The target was a thioesterase domain-containing protein from Agaricales, possibly a single domain of it: MATSTNAPPHALQHKGRPHFDTSQVAGNAPEEIKRVLGDPRTFFASFLKPGERPLNGFGKDIMERMTVTELSILQKAEEPEKMEGRAVLEVDVSEDMVNGGGNIHGGCSAFLIDMASSFALTALNLYETGRKHPSVSQSLNVVYHSPAAIGERIRLVNTTLTVGKRTESVRTESTPSFFNPLRIRFSLGSDQIWNVTHHRLVASGVHIKMMPSKPKANL

The starting nanobody, numbered sequentially along its chain, was: QVQLQESGGGLVQPGGSLRLSCAASGRIFSDYDMSWFRQAPGKEREFVATASSIEGRTFYADSVQGRFTVSRDNAKNTVYLQMNSLKPEDTAVYYCAIRDLLSPPDDPDYWGQGTQVTVSS

Predicted structure:
Amino acid sequence: MATSTNAPPHALQHKGRPHFDTSQVAGNAPEEIKRVLGDPRTFFASFLKPGERPLNGFGKDIMERMTVTELSILQKAEEPEKMEGRAVLEVDVSEDMVNGGGNIHGGCSAFLIDMASSFALTALNLYETGRKHPSVSQSLNVVYHSPAAIGERIRLVNTTLTVGKRTESVRTESTPSFFNPLRIRFSLGSDQIWNVTHHRLVASGVHIKMMPSKPKANL
Amino acid sequence: QVQLQESGGGLVQPGGSLRLSCAASGRIFSDYDMSWFRQAPGKEREFVATASSIEGRTFYADSVQGRFTVSRDNAKNTVYLQMNSLKPEDTAVYYCAIRDLLSPPDDPDYWGQGTQVTVSS
């Protein structure tokens, strides 16, 4: 039957993608966005260029245990012409997340806020521009409120507060007295960690993320 | 692999119109964007417009907003760029591109060969 197909030889054919059940992800985000972001493994792998080798990065095992429970694109109440991204993730506190007293390490809470906030930002960027846009952390401010012990479940609630562009003027060549134009996409976000087991706020944070400069070698 | 073939470029006077087409063939995953980029002589390639698979949304560079309209025919796997009120600064080679939504940001996965658009009196 190899010769029985009548499809044009140049027709675009779609391949199946490994299945991810988006029905597990609450919220109003479009299904296409839920497919990109609903599985943390897929999301983190999606930033590797063809031929790049994955690294065992800091906290990779923790992030791969996380579950995305909600992705939403919401109208901002005080700015109804603007949207915000919202992402909710959950994970159980495990031994690789704790201090010597068996409670989530403050550094781990900061790491979770830093990494999980990318989901909300990416959801909004996909919605508004069709693109993921890489980002790097510029600053993170975290307030610690209460503990979460091994075996307790935590919920990470992440929202974008502002997404915009700013331009740092860099006038000319890279000589000592000149600047190059730098366009920076930034976001300000609000992030919270909740102990779901005890219904308490564990940590809260505000972050700024920036789009990195475009690598010249990959153009 | 995916192949992209642009058509519809040419010479046009300022204020005129052109319609570009790009047909895609080959094999790709179902969630992808079809986009237009352009490159003027001596300049870096720049984004023009995208027809996204995300709810059929469209996106435009500021420089073309209100003048250009991107659309796609999913049955023909073809993206179109209707270019109105053309200006000399729109002169460039126009490239069709496809990016899988799961691919790395900033770089489309597949590019066409380009079609020249020249706006001059």
């Amino acid at each position: 039957m190899a010769t029985s197909t009548n499809a044009p030889p140049h027709a675009l054919q779609h391949k199946g993608r490994p299945h991810f059940d988006t029905s597990q992800v609450a919220g109003n985000a479009p299904e296409e966005i839920k497919r990109v972001l609903g599985d943390p493994r897929t999301f983190f792998a999606s930033f590797l260029k063809p031929g790049e080798r994955p690294l065992n990065g800091f906290g990779k095992d923790i992030m791969e245990r996380m579950t995305v429970t909600e992705l939403s694109i919401l109208q901002k109440a005080e700015e109804p012409e603007k949207m915000e991204g919202r992402a909710v993730l959950e994970v159980d506190v495990s031994e690789d997340m704790v201090n010597g007293g068996g409670n989530i390490h403050g550094g781990c809470s900061a790491f979770l806020i830093d990494m999980a906030s990318s989901f909300a930002l990416t959801a909004l960027n996909l919605y508004e521009t069709g693109r993921k846009h890489p980002s790097v952390s510029q600053s993170l401010n975290v307030v610690y409120h209460s503990p979460a012990a091994i075996g307790e479940r935590i919920r990470l609630v992440n929202t974008t507060l502002t997404v915009g562009k700013r331009t740092e003027s860099v006038r000319t060549e890279s000589t000592p007295s000149f600047f190059n134009p730098l366009r920076i996409r930034f976001s300000l976000g609000s992030d919270q960690i909740w102990n779901v087991t005890h219904h308490r706020l564990v940590a809260s944070g505000v972050h700024i993320k920036m789009m990195p400069s475009k690598p010249k070698a990959n153009l | 692999q995916v192949q992209l073939q642009e058509s519809g470029g040419g010479l046009v006077q300022p204020g005129g119109s052109l319609r570009l087409s790009c047909a895609a063939s080959g094999r790709i995953f179902s969630d992808y964007d079809m986009s237009w980029f352009r490159q003027a002589p001596g300049k870096e390639r720049e984004f023009v417009a995208t027809a996204s698979s995300i709810e059929g949304r469209t996106f435009y560079a500021d420089s073309v907003q209100g003048r250009f309209t991107v659309s796609r025919d999913n049955a023909k796997n073809t993206v179109y760029l209707q270019m109105n009120s053309l200006k000399p600064e729109d002169t460039a080679v126009y490239y069709c591109a496809i990016r899988d939504l799961l691919s790395p940001p900033d770089d489309p996965d597949y590019w066409g060969q380009g079609t020249q658009v020249t706006v001059s009196s």

All structures and binding outcomes described here were computed by a model, and none was measured.

The first trial, Asp100Trp/Asp109Tyr in CDR3, was predicted to boost binding and became the incumbent. Asp100 had formed a salt bridge with target Arg17, whereas the tryptophan lay against target Thr42 and Ser46. Position 109 made no steady contact in either form. The binder shifted, losing its Asp31 salt bridge to target Arg35 but bringing Leu101 onto target Leu126 and Leu102 onto target Leu37 and Phe43. Nonpolar burial may have outweighed the lost charge pairs.

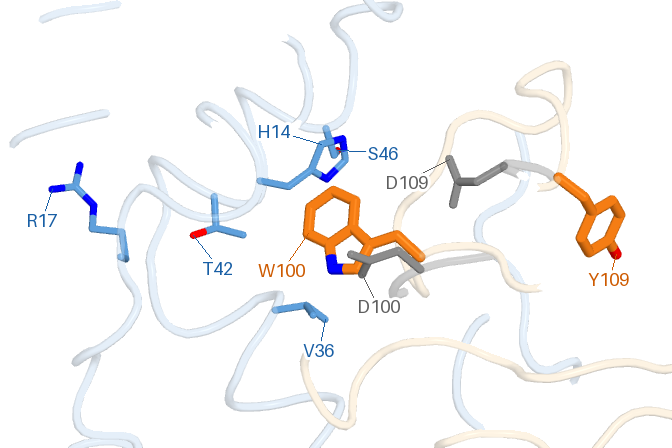
Asp100Trp/Asp109Tyr, with old side chains in gray, new ones in orange, and target residues including Arg17, Thr42 and Ser46 in blue. In every panel, a dashed line is a polar contact in that particular model; only those that persist from model to model count as bonds in the text.

Ser30Lys/Leu102Phe was predicted to diminish binding sharply, and the model could not place the variant reliably. In CDR1, Ser30 had only grazed target Glu32 and Arg35, while Leu102 had nestled among target Val36, Leu37, Phe43, Ser46 and Leu126. A rigid ring may have fitted this largely hydrophobic patch less well, although the lysine could also have contributed.

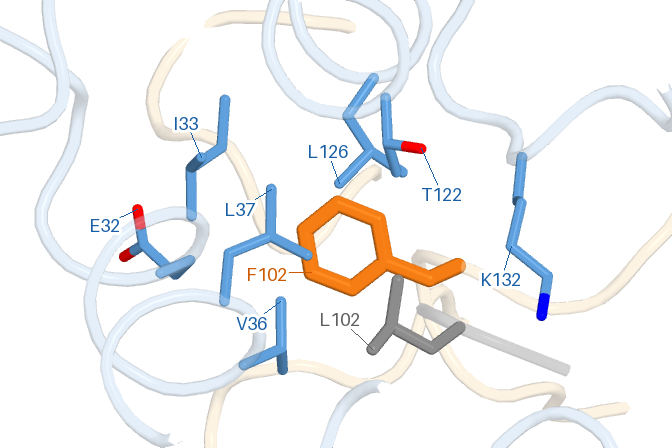
Leu102Phe, overlaid on the earlier pose near target Val36, Leu37 and Leu126.

With Tyr32Phe/Pro104Lys, the nanobody was far less likely to bind, by the model, and had no dependable pose. Its Tyr32 had made marginal contact with target His14, and Pro104 had rested on target Ser46 and Phe47. Lysine may have loosened CDR3 while bringing a positive charge near target Lys132.

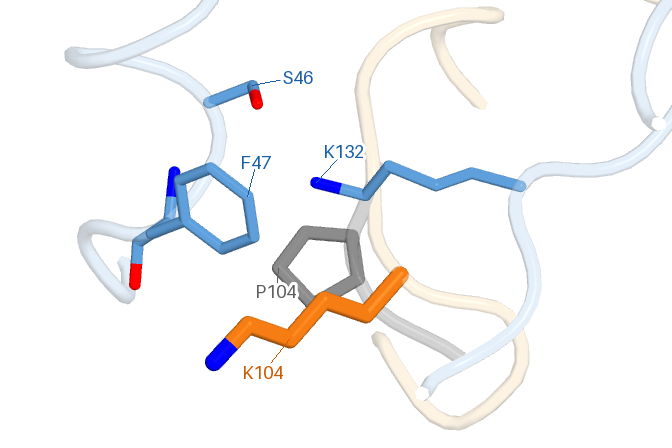
Pro104Lys, overlaid on the earlier pose near target Ser46, Phe47 and Lys132.

Trp100Tyr/Pro104Ala was predicted to be strongly deleterious. The original CDR3 residues had together covered Thr42, Ser46 and Phe47 on a target helix. A smaller aromatic ring and a more flexible backbone plausibly covered it less well, but no reliable complex emerged to show this.

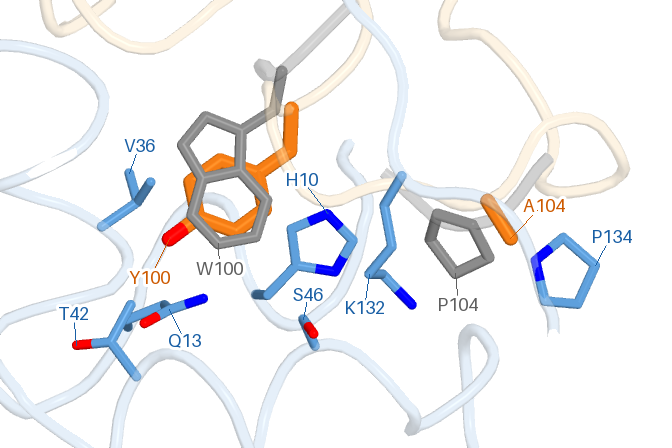
Trp100Tyr/Pro104Ala with target Val36, Thr42, Ser46 and Lys132.

Arg27Pro/Asp33Asn, in CDR1, was predicted to be beneficial and was carried forward. Position 27 had no stable contact before or after. Asp33 had only brushed target Gly130, whereas asparagine formed a hydrogen bond to its backbone. An amide can donate such a bond and costs less to bury than a carboxylate, which may explain the gain, though the edits were not separated. In the shifted pose, binder Phe59 lay along target Glu128, Thr129 and Gly130.

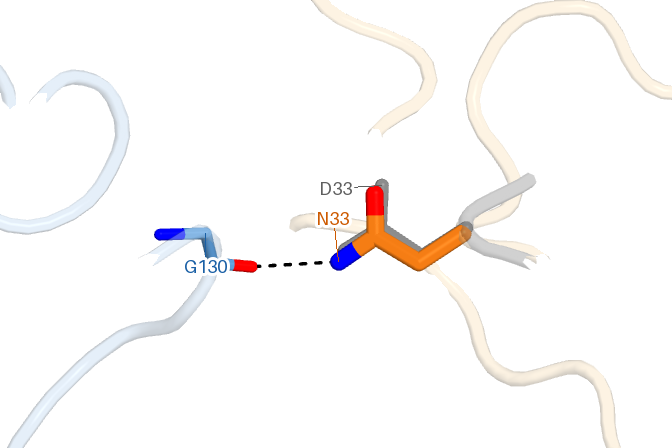
Asp33Asn beside target Gly130, with the old binder overlaid on the new pose.

Predicted binding was greatly diminished by Ile54Phe/Phe59Leu, which left the pose uncertain. In CDR2, Ile54 had fitted against target Pro30, Ile33 and Leu126, and Phe59 had spanned target Glu128 to Gly130. Added bulk may have crowded the first site, while leucine lacked a flat face for the second.

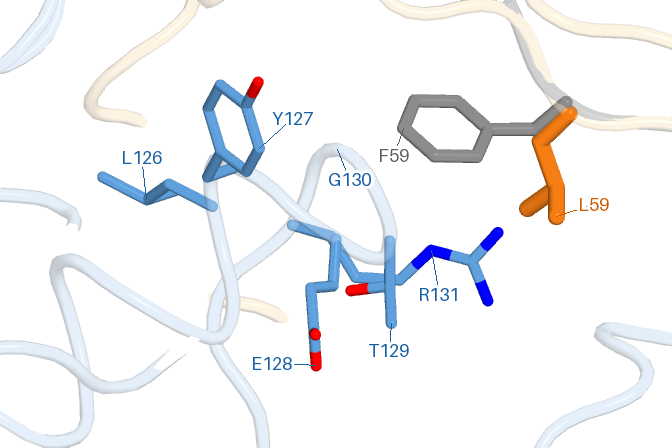
Phe59Leu, overlaid on the earlier pose near target Glu128, Thr129 and Gly130.

Pro104Thr/Pro108Ala made binding much less likely, by the model, with no convincing placement. In this incumbent, Pro104 had only skimmed target Ser46 and Lys132, and Pro108 had no steady partner. Lost contacts explained little, so the prolines may have mattered by restraining CDR3.

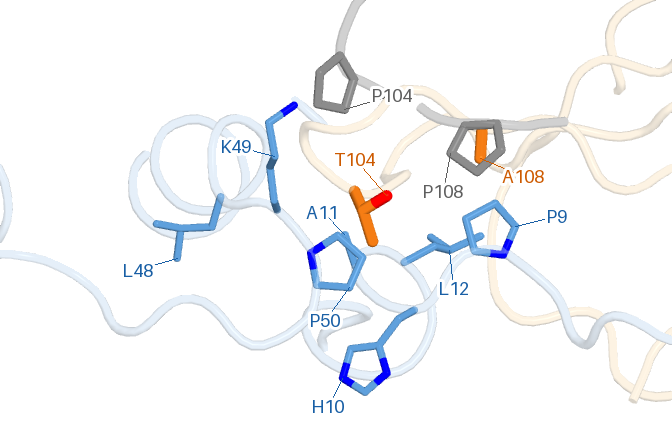
Pro104Thr/Pro108Ala, overlaid on the earlier pose near target Pro9 to Leu12 and Leu48 to Pro50.

Ser103Phe/Tyr109Ile was predicted to be deleterious. Phe103 stayed peripheral, like the serine, while Ile109 gained contact with target Phe178. The binder moved and recovered its salt bridge to target Arg35, but Leu101 left target Glu32 and Leu126, and the Leu102 backbone lost its hydrogen bond to target Lys132. The gains apparently did not repay this disturbance of CDR3.

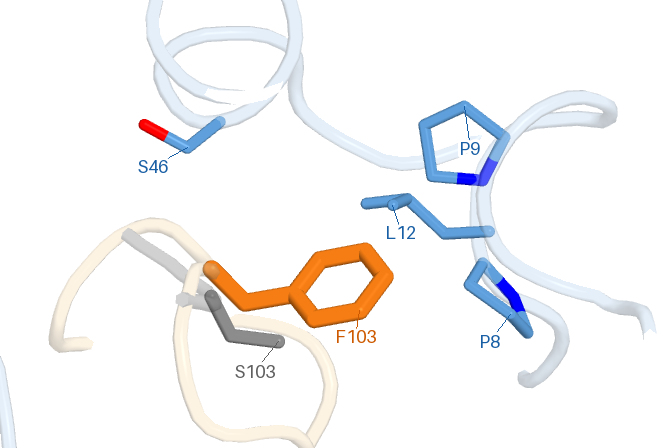
Ser103Phe with target Pro8, Pro9, Leu12 and Ser46.

Ser52Val/Asp107Thr was predicted to diminish binding severely and yielded no trustworthy pose. Neither binder residue had touched the target consistently, so contacts did not explain the result. The two β-branched replacements might have altered the shapes of their loops.

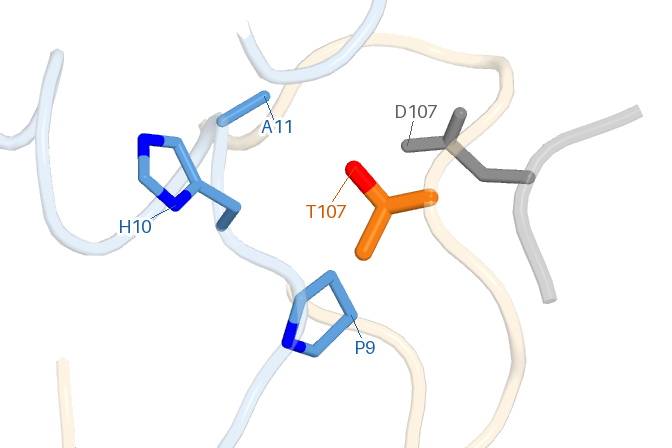
Asp107Thr, overlaid on the earlier pose near target Pro9, His10 and Ala11.

The model judged Arg57Tyr/Phe59Ser far less likely to bind and could not position it with confidence. Binder Arg57 had leaned on target Tyr127 and hydrogen-bonded to its backbone, next to the stretch covered by binder Phe59. Tyrosine probably could not reproduce the geometry of arginine, and serine offered little packing surface.

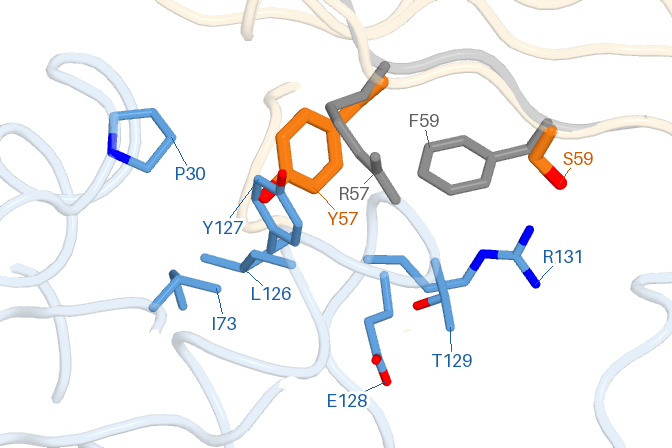
Arg57Tyr/Phe59Ser, overlaid on the earlier pose near target Tyr127, Glu128 and Thr129.

Glu55Lys/Phe59Leu was predicted to be highly deleterious, leaving the complex unresolved. Binder Glu55 had scarcely reached target Glu32, where a positive charge might have seemed welcome. Suspicion therefore fell on the loss of the Phe59 ring from target Glu128 to Gly130, although that edit was never tested alone.

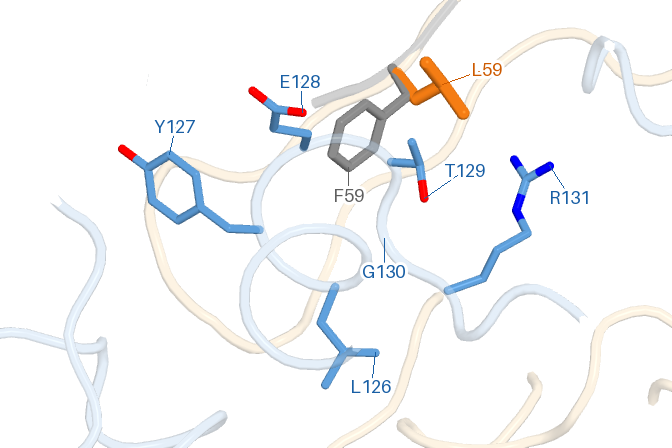
Phe59Leu, overlaid on the earlier pose along target Leu126 to Arg131.

Ile98Phe/Arg99Tyr was predicted to boost binding and gave the next incumbent. Local contacts hardly changed: binder position 98 still had no steady partner, and position 99 still grazed target Arg131. Removing a positive charge beside that arginine may have eased repulsion, or the rings may have reshaped the base of CDR3. As the pose adjusted, binder Phe29, Asp31 and Glu55 engaged target Lys15, Arg35 and Pro30, respectively, while Leu101 withdrew from target Glu32 and Leu126.

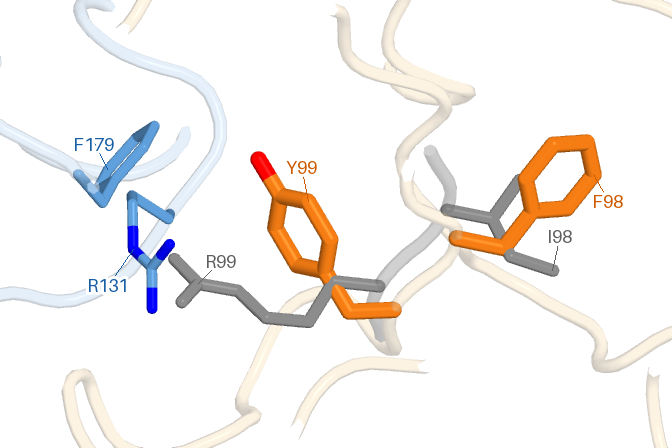
Ile98Phe/Arg99Tyr with target Arg131 and Phe179.

Tyr109Phe/Tyr110His was predicted to be roughly neutral and was not retained. Removing the Tyr109 hydroxyl cost a hydrogen bond that had by then formed with target Arg131. Position 110, previously just reaching target Leu12, now met target Asn6 and bonded to its backbone. These changes may have offset each other.

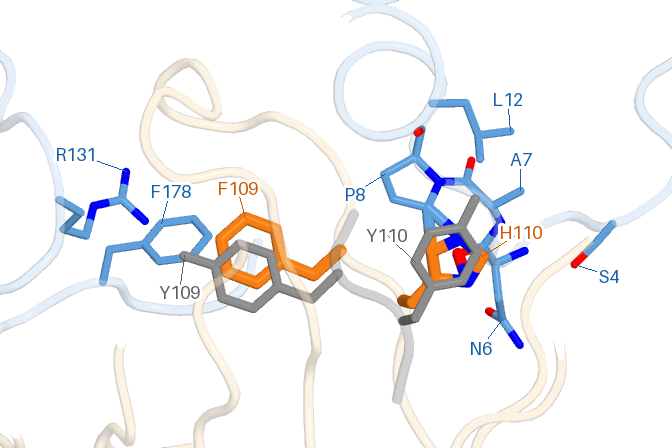
Tyr109Phe/Tyr110His with target Asn6, Leu12 and Arg131.

Arg57Ser/Leu102Tyr greatly diminished predicted binding, and no credible pose was found. Serine was probably too short to keep the hydrogen bonds and packing between binder Arg57 and target Tyr127. Tyrosine at 102 would have brought bulk and a polar hydroxyl to where leucine had met target Val36, Phe43 and Leu126. Either change could have been responsible.

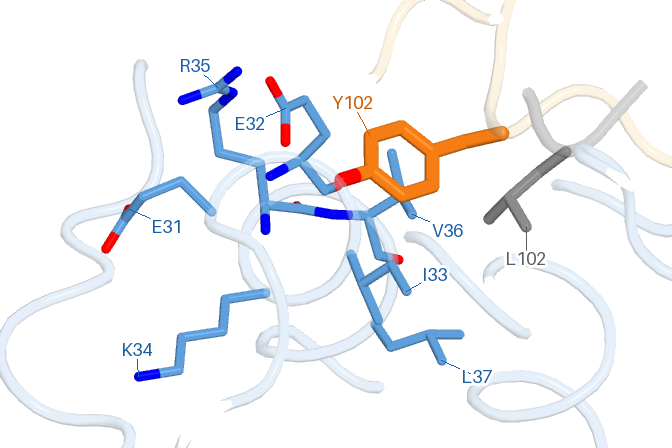
Leu102Tyr, overlaid on the earlier pose near target Ile33, Val36 and Leu37.

Glu55Tyr/Asp106Trp left the nanobody much less likely to bind, by the model, and without a settled orientation. Glu55 had rested against target Pro30, and Asp106 had paired with target Lys49. Losing that salt bridge and having to accommodate two large rings were both plausible costs.

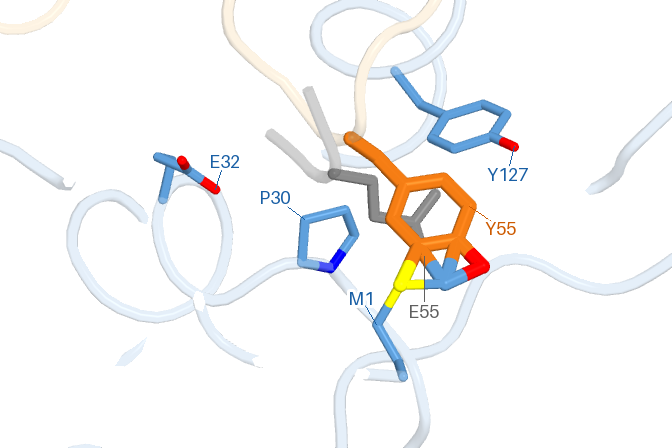
Glu55Tyr with target Pro30, Glu32 and Tyr127.

Leu102Phe/Pro104Asp was predicted to diminish binding. Phe102 kept the packing partners of leucine and added target Leu37, Thr42 and Thr122, but its backbone no longer bonded to target Lys132. That lysine instead formed a salt bridge with binder Asp104, which gave up the proline's contact with target Phe47. Binder Asp31 also lost target Arg35 and Val36. The patch could thus admit phenylalanine, but broader packing seemingly did not compensate for these losses.

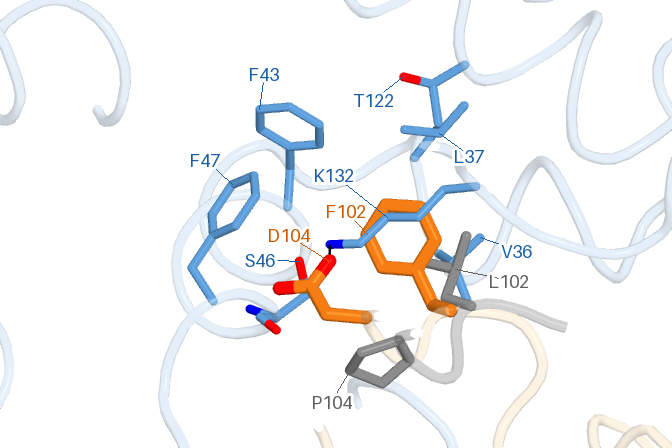
Leu102Phe/Pro104Asp with target Val36, Phe43, Phe47 and Lys132.

For Phe29Ser/Ser53Trp, the predicted effect was deleterious. Serine at 29 gave up the ring's contact with target Lys15. Ser53 had only grazed target Glu32, whereas tryptophan spread over target Glu32, Val36, Leu126 and Gly130 and bonded to the Gly130 backbone. The accompanying shift broke the salt bridge to target Arg35 and put binder Glu55 near the like-charged target Glu32, which may have outweighed the new packing.

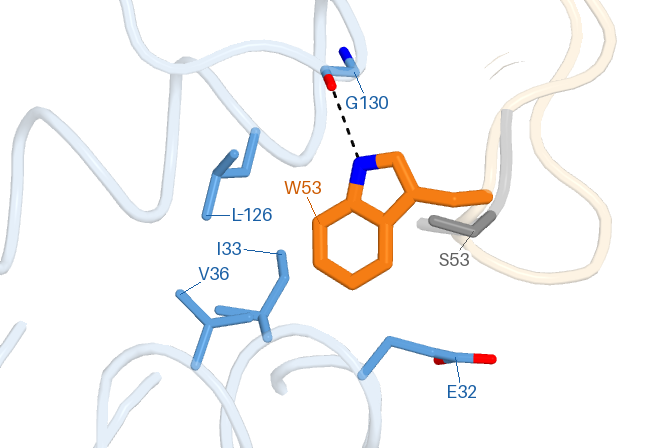
Ser53Trp near target Glu32, Val36, Leu126 and Gly130, with the old binder overlaid on the new pose.

Phe29Asp/Trp100Thr was less likely to bind, by the model. Despite its complementary charge, Asp29 hardly touched target Lys15, on which the phenylalanine had rested. Thr100 kept none of the tryptophan's contacts with target His14, Val36, Thr42 and Ser46, and binder Leu102 slipped off target Phe43 and Ser46. The indole may therefore have helped to seat the leucine as well.

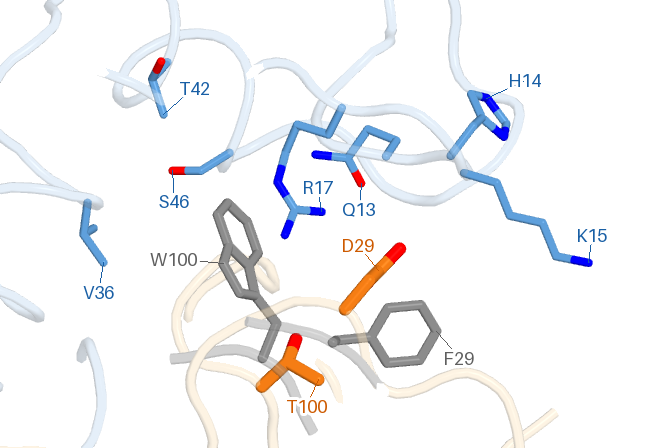
Phe29Asp/Trp100Thr with target His14, Lys15, Val36, Thr42 and Ser46.

The best design overall carried Arg27Pro/Asp33Asn/Ile98Phe/Arg99Tyr/Asp100Trp/Asp109Tyr. It was predicted to bind far better than the starting nanobody, with moderate confidence in its interface. Its sequence was: QVQLQESGGGLVQPGGSLRLSCAASGPIFSDYNMSWFRQAPGKEREFVATASSIEGRTFYADSVQGRFTVSRDNAKNTVYLQMNSLKPEDTAVYYCAFYWLLSPPDDPYYWGQGTQVTVSS

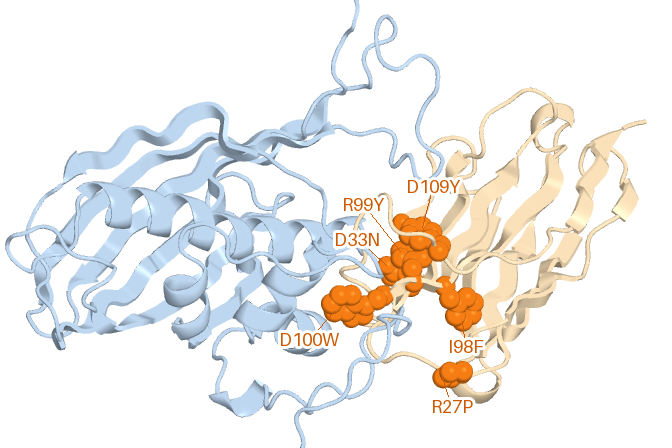
The final complex, with the target in pale blue, the binder in pale orange and side chains that differ from the start as orange spheres.

Because edits came in pairs, the preferences at single positions remained inferences. In CDR3, the predictions favored tryptophan at 100 against target Val36, Thr42 and Ser46, and leucine at 102 among target Val36, Phe43 and Leu126, with its backbone bonded to target Lys132. They also favored proline at 104 beside target Phe47, an acid at 106 for target Lys49, and an uncharged residue at 99 near target Arg131. In CDR2, they favored aliphatic Ile54 on target Pro30, Ile33 and Leu126, a long hydrogen-bond donor at 57 for target Tyr127, and an aromatic ring at 59 over target Glu128 to Gly130. In CDR1, Phe29, Asp31 and Asn33 suited target Lys15, Arg35 and Gly130, respectively. The predictions argued against replacing Pro104, enlarging Leu102, shrinking Phe29, Phe59 or Trp100, and adding bulk that won new contacts while displacing established ones.